A minibinder against a Streptomyces DUF4351 domain-containing protein

The binder covers a loop near the target's N-terminus and one face of the helix that follows. That face begins with hydrophobic side chains, then becomes a strip of glycines flanked by glutamates, lysines and a tryptophan. The target is a DUF4351 domain-containing protein from Streptomyces, and the binder has 92 residues.

Target sequence: MPRTYFPGRGTLIEQTFLEGKAEGWAKGRKEERAQAIQRVLDHRGILTTPEQRRTIADCPDLERLGRWLDRALTVSTVEDLFCDAD

Starting binder: SLPEEMDKFLKELMKEYGLEENPYIREIFRMTGRDFSEIYYMGLEKALKSGRDMRFFYYEMYDFYEKLKKRLIKAAKNGDLETLEKMVFPHQ

The predicted pose of the binder on its target:
């Protein structure tokens, strides 16, 4: 198969692009998970405060957001969502 | 647009460090801006065709843009011609 064309292949601009792409992808995944959590809670009728919405939206930890998303399917309150002891 | 912001940044950076008078460095910066713009619009086209959430595209380009600026600032500040050359010329 022919190689995919890429401007600046083999240069520092390509290296910089690949580094930024990896980091930007991670940011996108975090935002997507945070929004998914809120959509699940909204669907289930579980109320959130503005503070709780900020906590979900601002979480920097992709794995924690994943755990919160899993919990969002079953918790009765948002406080149970954030319990790390579980 | 982010390509327009990059072109503006490149012009300002060359002026700040007195690089505008060197035709070779001007060409390196021109190629840098061209390559950035091409990468950006190729990425935009791919993102639109894929149906992927556009947030991923924008985050990827913004982080690319910021990292590239930091490298260019460091190289210009230090007079690091080798790094500027590596920006646009492949190294074996």
């Amino acid at each position: 198969m022919p190689r995919t064309y890429f401007p600046g292949r083999g240069t520092l601009i390509e290296q910089t692009f690949l580094e930024g792409k990896a980091e930007g992808w991670a940011k996108g995944r975090k935002e997507e998970r945070a929004q998914a959590i809120q959509r699940v809670l909204d669907h289930r009728g579980i109320l959130t405060t503005p503070e709780q919405r900020r906590t979900i939206a601002d979480c920097p930890d992709l794995e924690r957001l994943g755990r919160w998303l899993d919990r969002a399917l079953t918790v009765s309150t948002v406080e149970d969502l954030f319990c790390d002891a579980d | 647009s982010l390509p327009e912001e990059m072109d503006k940044f490149l012009k300002e950076l060359m002026k700040e460090y007195g690089l505008e008078e060197n035709p070779y460095i001007r060409e390196i910066f021109r190629m840098t801006g061209r390559d950035f713009s091409e990468i950006y619009y190729m990425g935009l086209e791919k993102a639109l065709k894929s149906g992927r959430d556009m947030r991923f595209f924008y985050y990827e380009m913004y982080d690319f843009y910021e990292k590239l600026k930091k490298r260019l600032i460091k190289a210009a500040k230090n007079g690091d011609l080798e790094t500027l050359e590596k920006m646009v010329f492949p190294h074996q």

Every structure and effect described here comes from computational prediction, not measurement. Each step makes one swap in the binder and is compared with the current lead, the best design up to that point.

Step 1. K67→R changes a lysine on the binder's third helix that lies against target E19, G20 and E23 and forms a salt bridge with E23. The swap is predicted to impair binding. Arginine keeps the bridge but packs only on E19, while binder R71 gains contact with target L12. The bulkier charged tip may fit poorly here, and the starting design remains the lead.

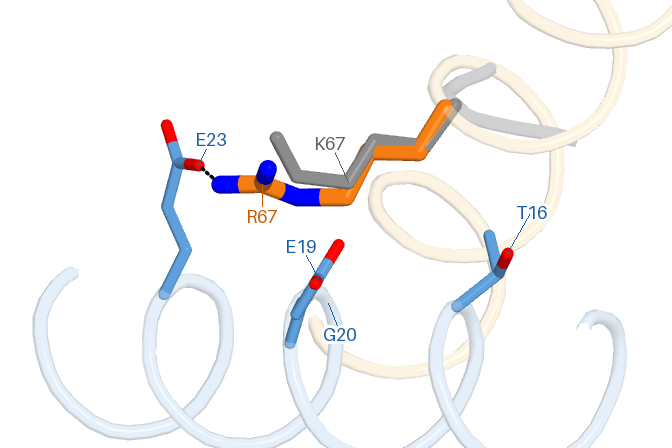
K67→R near target T16, E19, G20 and E23, with the old side chain in gray, the new one in orange and target residues in blue. Only one of the repeated predictions is pictured each time, with dashes for its possible hydrogen bonds; the text goes by what most predictions agree on, which may be fewer bonds.

Step 2. M87→K is on the fourth helix, where methionine packs on target L12 and I13 and its backbone hydrogen-bonds to T11. Predicted binding is greatly impaired, and the variant cannot be placed on the target with confidence. Lysine has a similar reach, so the likely problem is a charge against hydrophobic side chains.

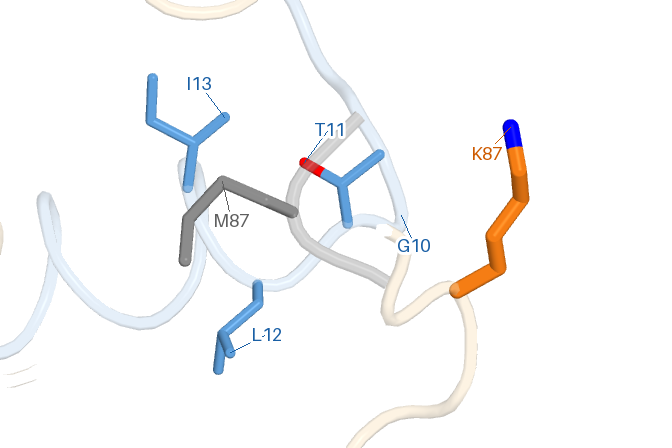
M87→K laid onto the earlier design's pose, with target G10, T11, L12 and I13.

Step 3. F56→W enlarges a third-helix ring that rests on target W25, G28, R29 and E32. This is predicted to impair binding severely, leaving no reliable arrangement of the complex. The hollow over G28 plausibly takes a phenyl ring but not the wider indole.

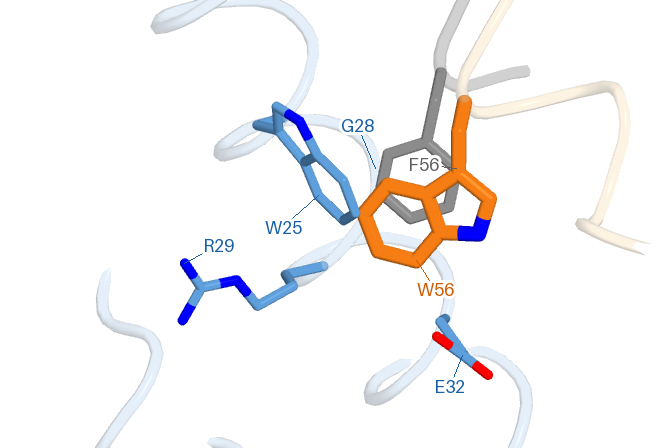
F56→W with target W25, G28, R29 and E32.

Step 4. F64→L alters the middle of the third helix, where phenylalanine sits on target I13, T16 and F17. The prediction is a large impairment of binding, with the docking left uncertain. Leucine is still hydrophobic, which suggests that the size and flat shape of the ring matter.

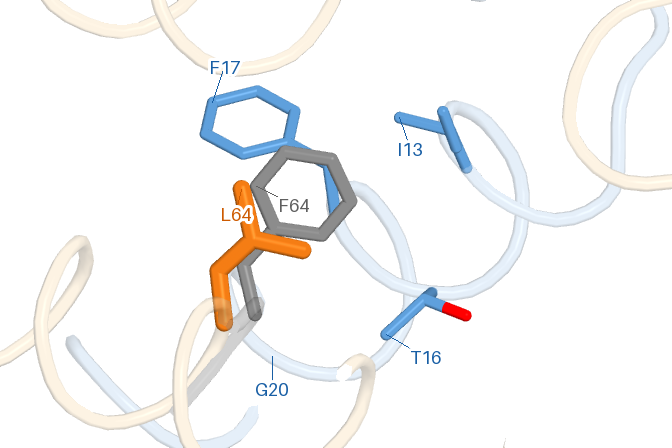
F64→L with target I13, T16, F17 and G20.

Step 5. F64→H puts a different ring on the same patch of target I13, T16 and F17. Binding is again predicted to be much impaired, and no dependable complex emerges. Histidine is flat, but probably too small and polar to stand in for phenylalanine.

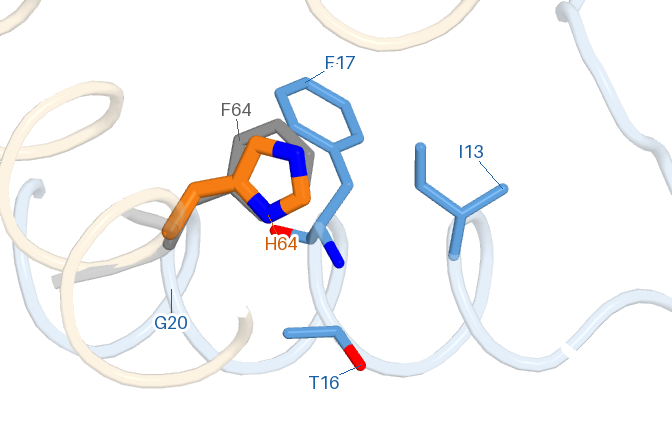
F64→H with target I13, T16, F17 and G20.

Step 6. D35→Y is on the second helix, where aspartate only grazes target P7, G8 and I13. The swap is predicted to improve binding and joins the current lead. Tyrosine packs against those same residues, likely giving this nonpolar corner a better partner than a short acid. Elsewhere, binder M87 gains a main-chain hydrogen bond with target I13, binder R55 reaches target G28, and binder I39 loses contact with I13.

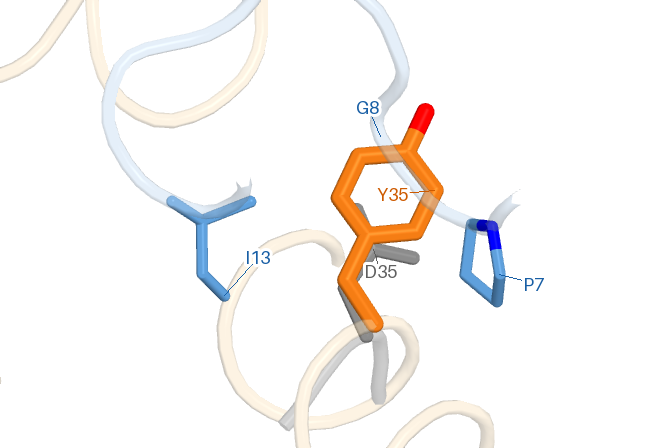
D35→Y with target P7, G8 and I13.

Step 7. L68→H replaces a leucine one turn beyond binder F64, in contact with target I13 and T16. A heavy impairment of binding is predicted, and the binder's position becomes uncertain. A rigid, polar ring probably cannot seal this hydrophobic patch as leucine does.

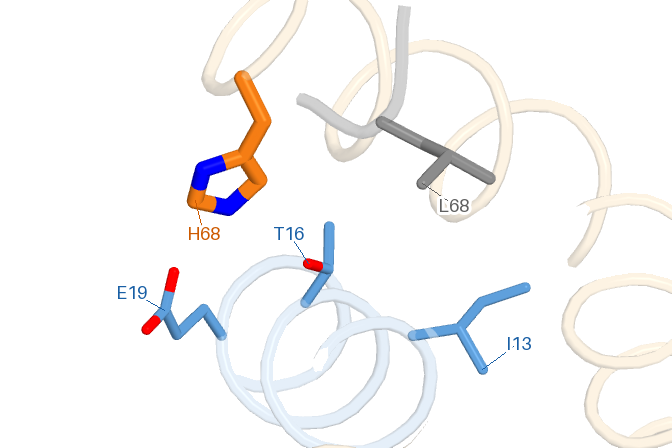
L68→H laid onto the earlier design's pose, with target I13, T16 and E19.

Step 8. E60→D shortens a third-helix side chain that packs on target K21 and G24. Though it removes just one methylene, it is predicted to impair binding greatly, and there is no trustworthy complex to inspect. The charge is the same, so lost reach or aspartate's poorer helix propensity may be responsible.

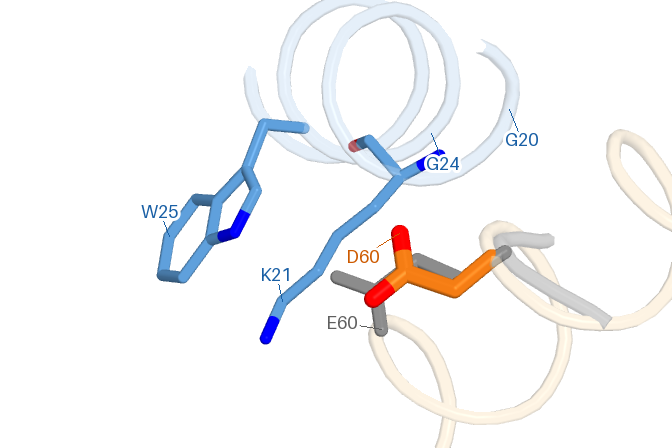
E60→D with target G20, K21, G24 and W25.

Step 9. F36→W changes a second-helix residue that just brushes target I13. Predicted binding is essentially unchanged, and the lead keeps phenylalanine. Tryptophan makes the same glancing contact, so the larger ring seems to add nothing to the interface.

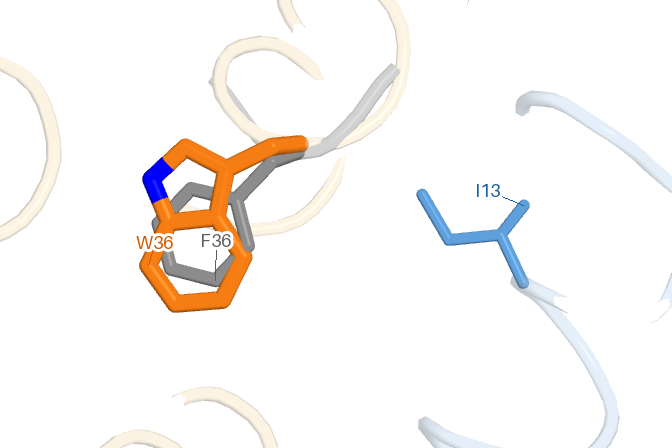
F36→W with target I13.

Step 10. L68→K returns to the leucine on target I13 and T16. Lysine is predicted to impair binding sharply, with no convincing placement of the binder. Taken with histidine, this suggests that the site needs a nonpolar side chain.

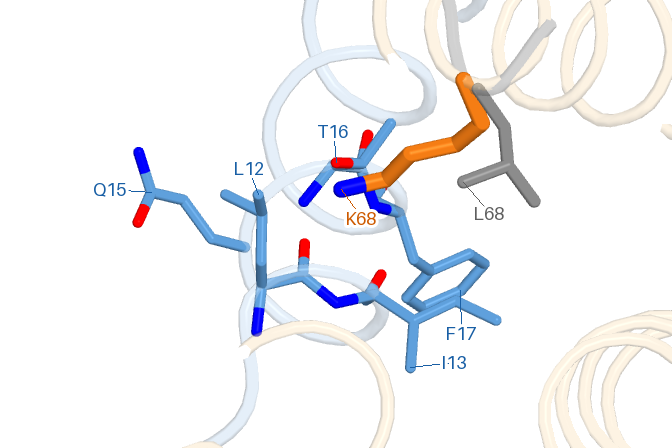
L68→K laid onto the earlier design's pose, with target L12, I13, Q15, T16 and F17.

Step 11. K67→I revisits the lysine that lies along target E19, G20 and E23 and pairs with E23. Here binding is predicted to improve, and the current lead now carries Y35 and I67. Isoleucine gives up the salt bridge and packs on target T16 and E19. Since arginine keeps that bridge and fares worse, a compact nonpolar group beside the hydrophobic patch appears to be worth more than the charge pair.

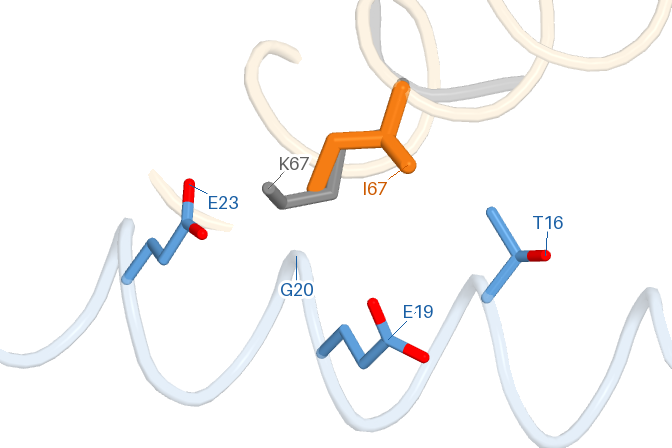
K67→I with target T16, E19, G20 and E23.

Step 12. R55→Y is near the start of the third helix. The arginine packs on target G28 and E31, forms a salt bridge with E31 and hydrogen-bonds to Q35. The swap is predicted to impair binding and is dropped. Tyrosine retains only the packing on E31, and binder D53 now lies close to the similarly charged target E32. This acidic stretch probably favors a positive partner.

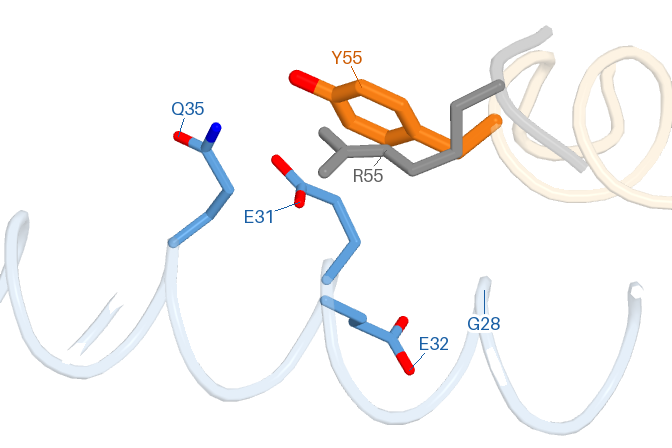
R55→Y with target G28, E31, E32 and Q35.

Step 13. H91→Y is in the binder's C-terminal tail, which at this position makes a main-chain hydrogen bond with target G10. There is no appreciable change in predicted binding, so histidine stays. Tyrosine keeps that bond, packs on target T11 and L12 and hydrogen-bonds to Q15. The contacts do not explain why these additions bring no gain.

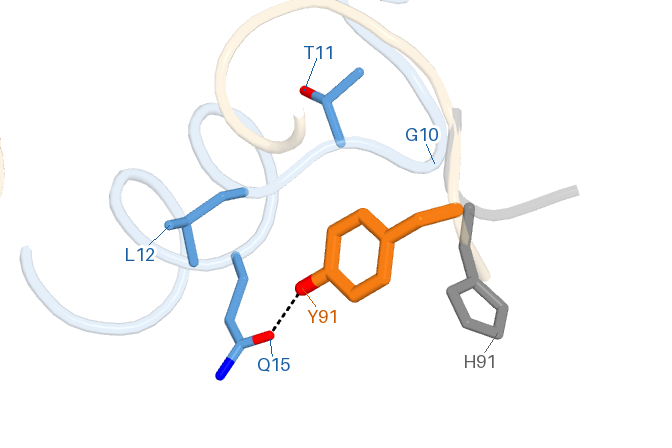
H91→Y with target G10, T11, L12 and Q15.

Step 14. F64→H is tried again, now alongside Y35 and I67, with phenylalanine still on target I13, T16 and F17. It is predicted to impair binding, though less drastically than in step 5. Histidine holds on to T16 and F17 but loses I13, consistent with a ring that underfills the site. The swaps adopted since then may cushion the loss, but their roles cannot be separated.

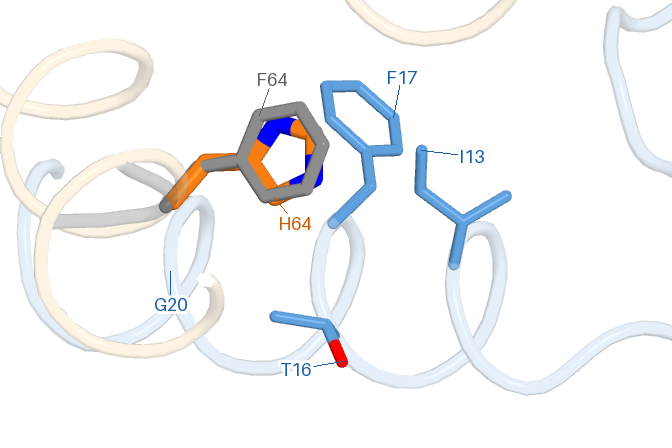
F64→H in the later design, with target I13, T16, F17 and G20.

Step 15. N22→S changes a binder loop residue that has no consistent contact with the target. Binding is predicted to stay about the same, and the swap is not kept. Serine also stays clear of the target, which likely explains the indifference.

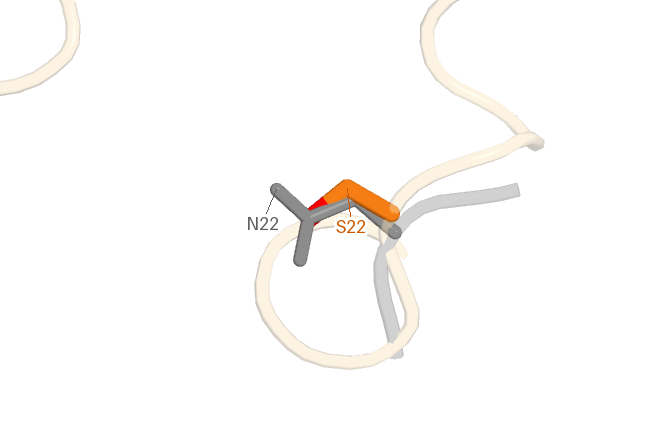
N22→S, with no target residue close enough to be drawn.

Step 16. G43→E adds a side chain on the second helix, where glycine makes no lasting contact with the target. The prediction is improved binding, and E43 enters the current lead. Glutamate packs on target F17 and forms a salt bridge with K21, apparently suiting a spot where a ring and a positive charge lie together. It may also steady the helix. Binder R55 gains target E32 and binder E60 gains W25, although binder K46 now sits near the like charge of K21.

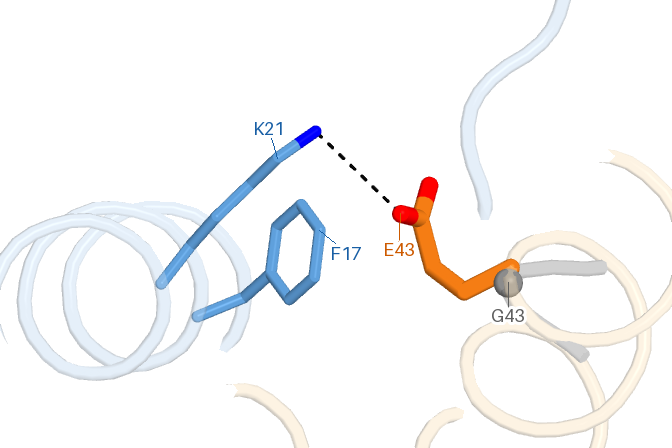
G43→E with target F17 and K21.

Step 17. Y59→K replaces a third-helix tyrosine that lies across target G24, K27, G28 and E31 and hydrogen-bonds to E31. Binding is predicted to be strongly impaired, so tyrosine stays. Lysine loses those interactions and brings its charge close to target K27. Binder R55 also stops packing on target G28 and E31, and binder K46 moves away from K21. Losing a flat cover for the glycines while adding repulsion is the likely cause.

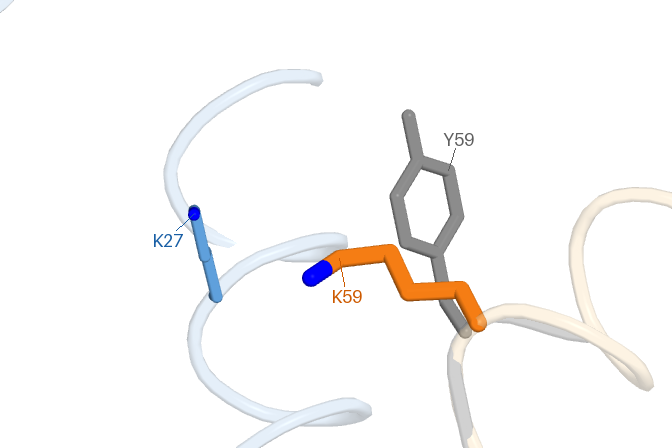
Y59→K with target K27, the old binder laid onto the new pose.

The best design carries D35→Y, K67→I and G43→E. Its interface is confidently modelled, and its predicted binding is far better than the starting design's.

Final binder: SLPEEMDKFLKELMKEYGLEENPYIREIFRMTGRYFSEIYYMELEKALKSGRDMRFFYYEMYDFYEILKKRLIKAAKNGDLETLEKMVFPHQ

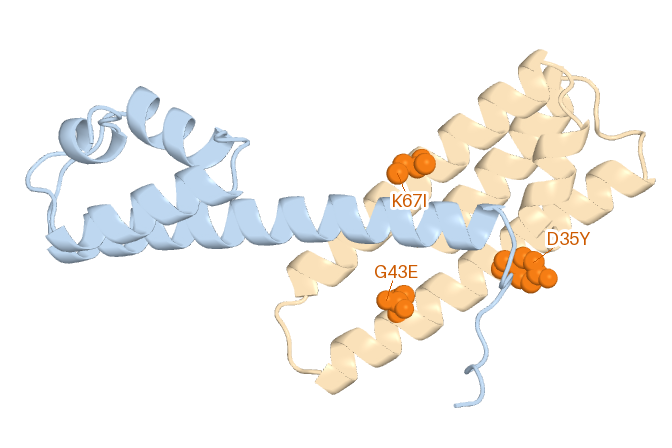
The final complex, with the target in pale blue, the binder in pale orange and side chains that differ from the start as orange spheres.

The predictions favor a close nonpolar fit over the target's L12, I13, T16 and F17. The binder supplies it with a phenyl ring at 64, leucine at 68 and methionine at 87, extended by isoleucine at 67 and by tyrosine at 35 against the target's P7 and G8. Along the target's glycine strip, they favor flat rings of the right size, the binder's F56 and Y59, with the full length of glutamate at 60. Charge is favored at the margins, where binder E43 meets target K21 and binder R55 meets target E31.

The predictions argue against polar or charged side chains on the hydrophobic patch, a smaller residue at binder position 64 or 60, a larger ring at 56, and a positive charge at 59 facing target K27. The swaps tried at peripheral binder positions 22, 36 and 91 make little predicted difference, even when they add contacts.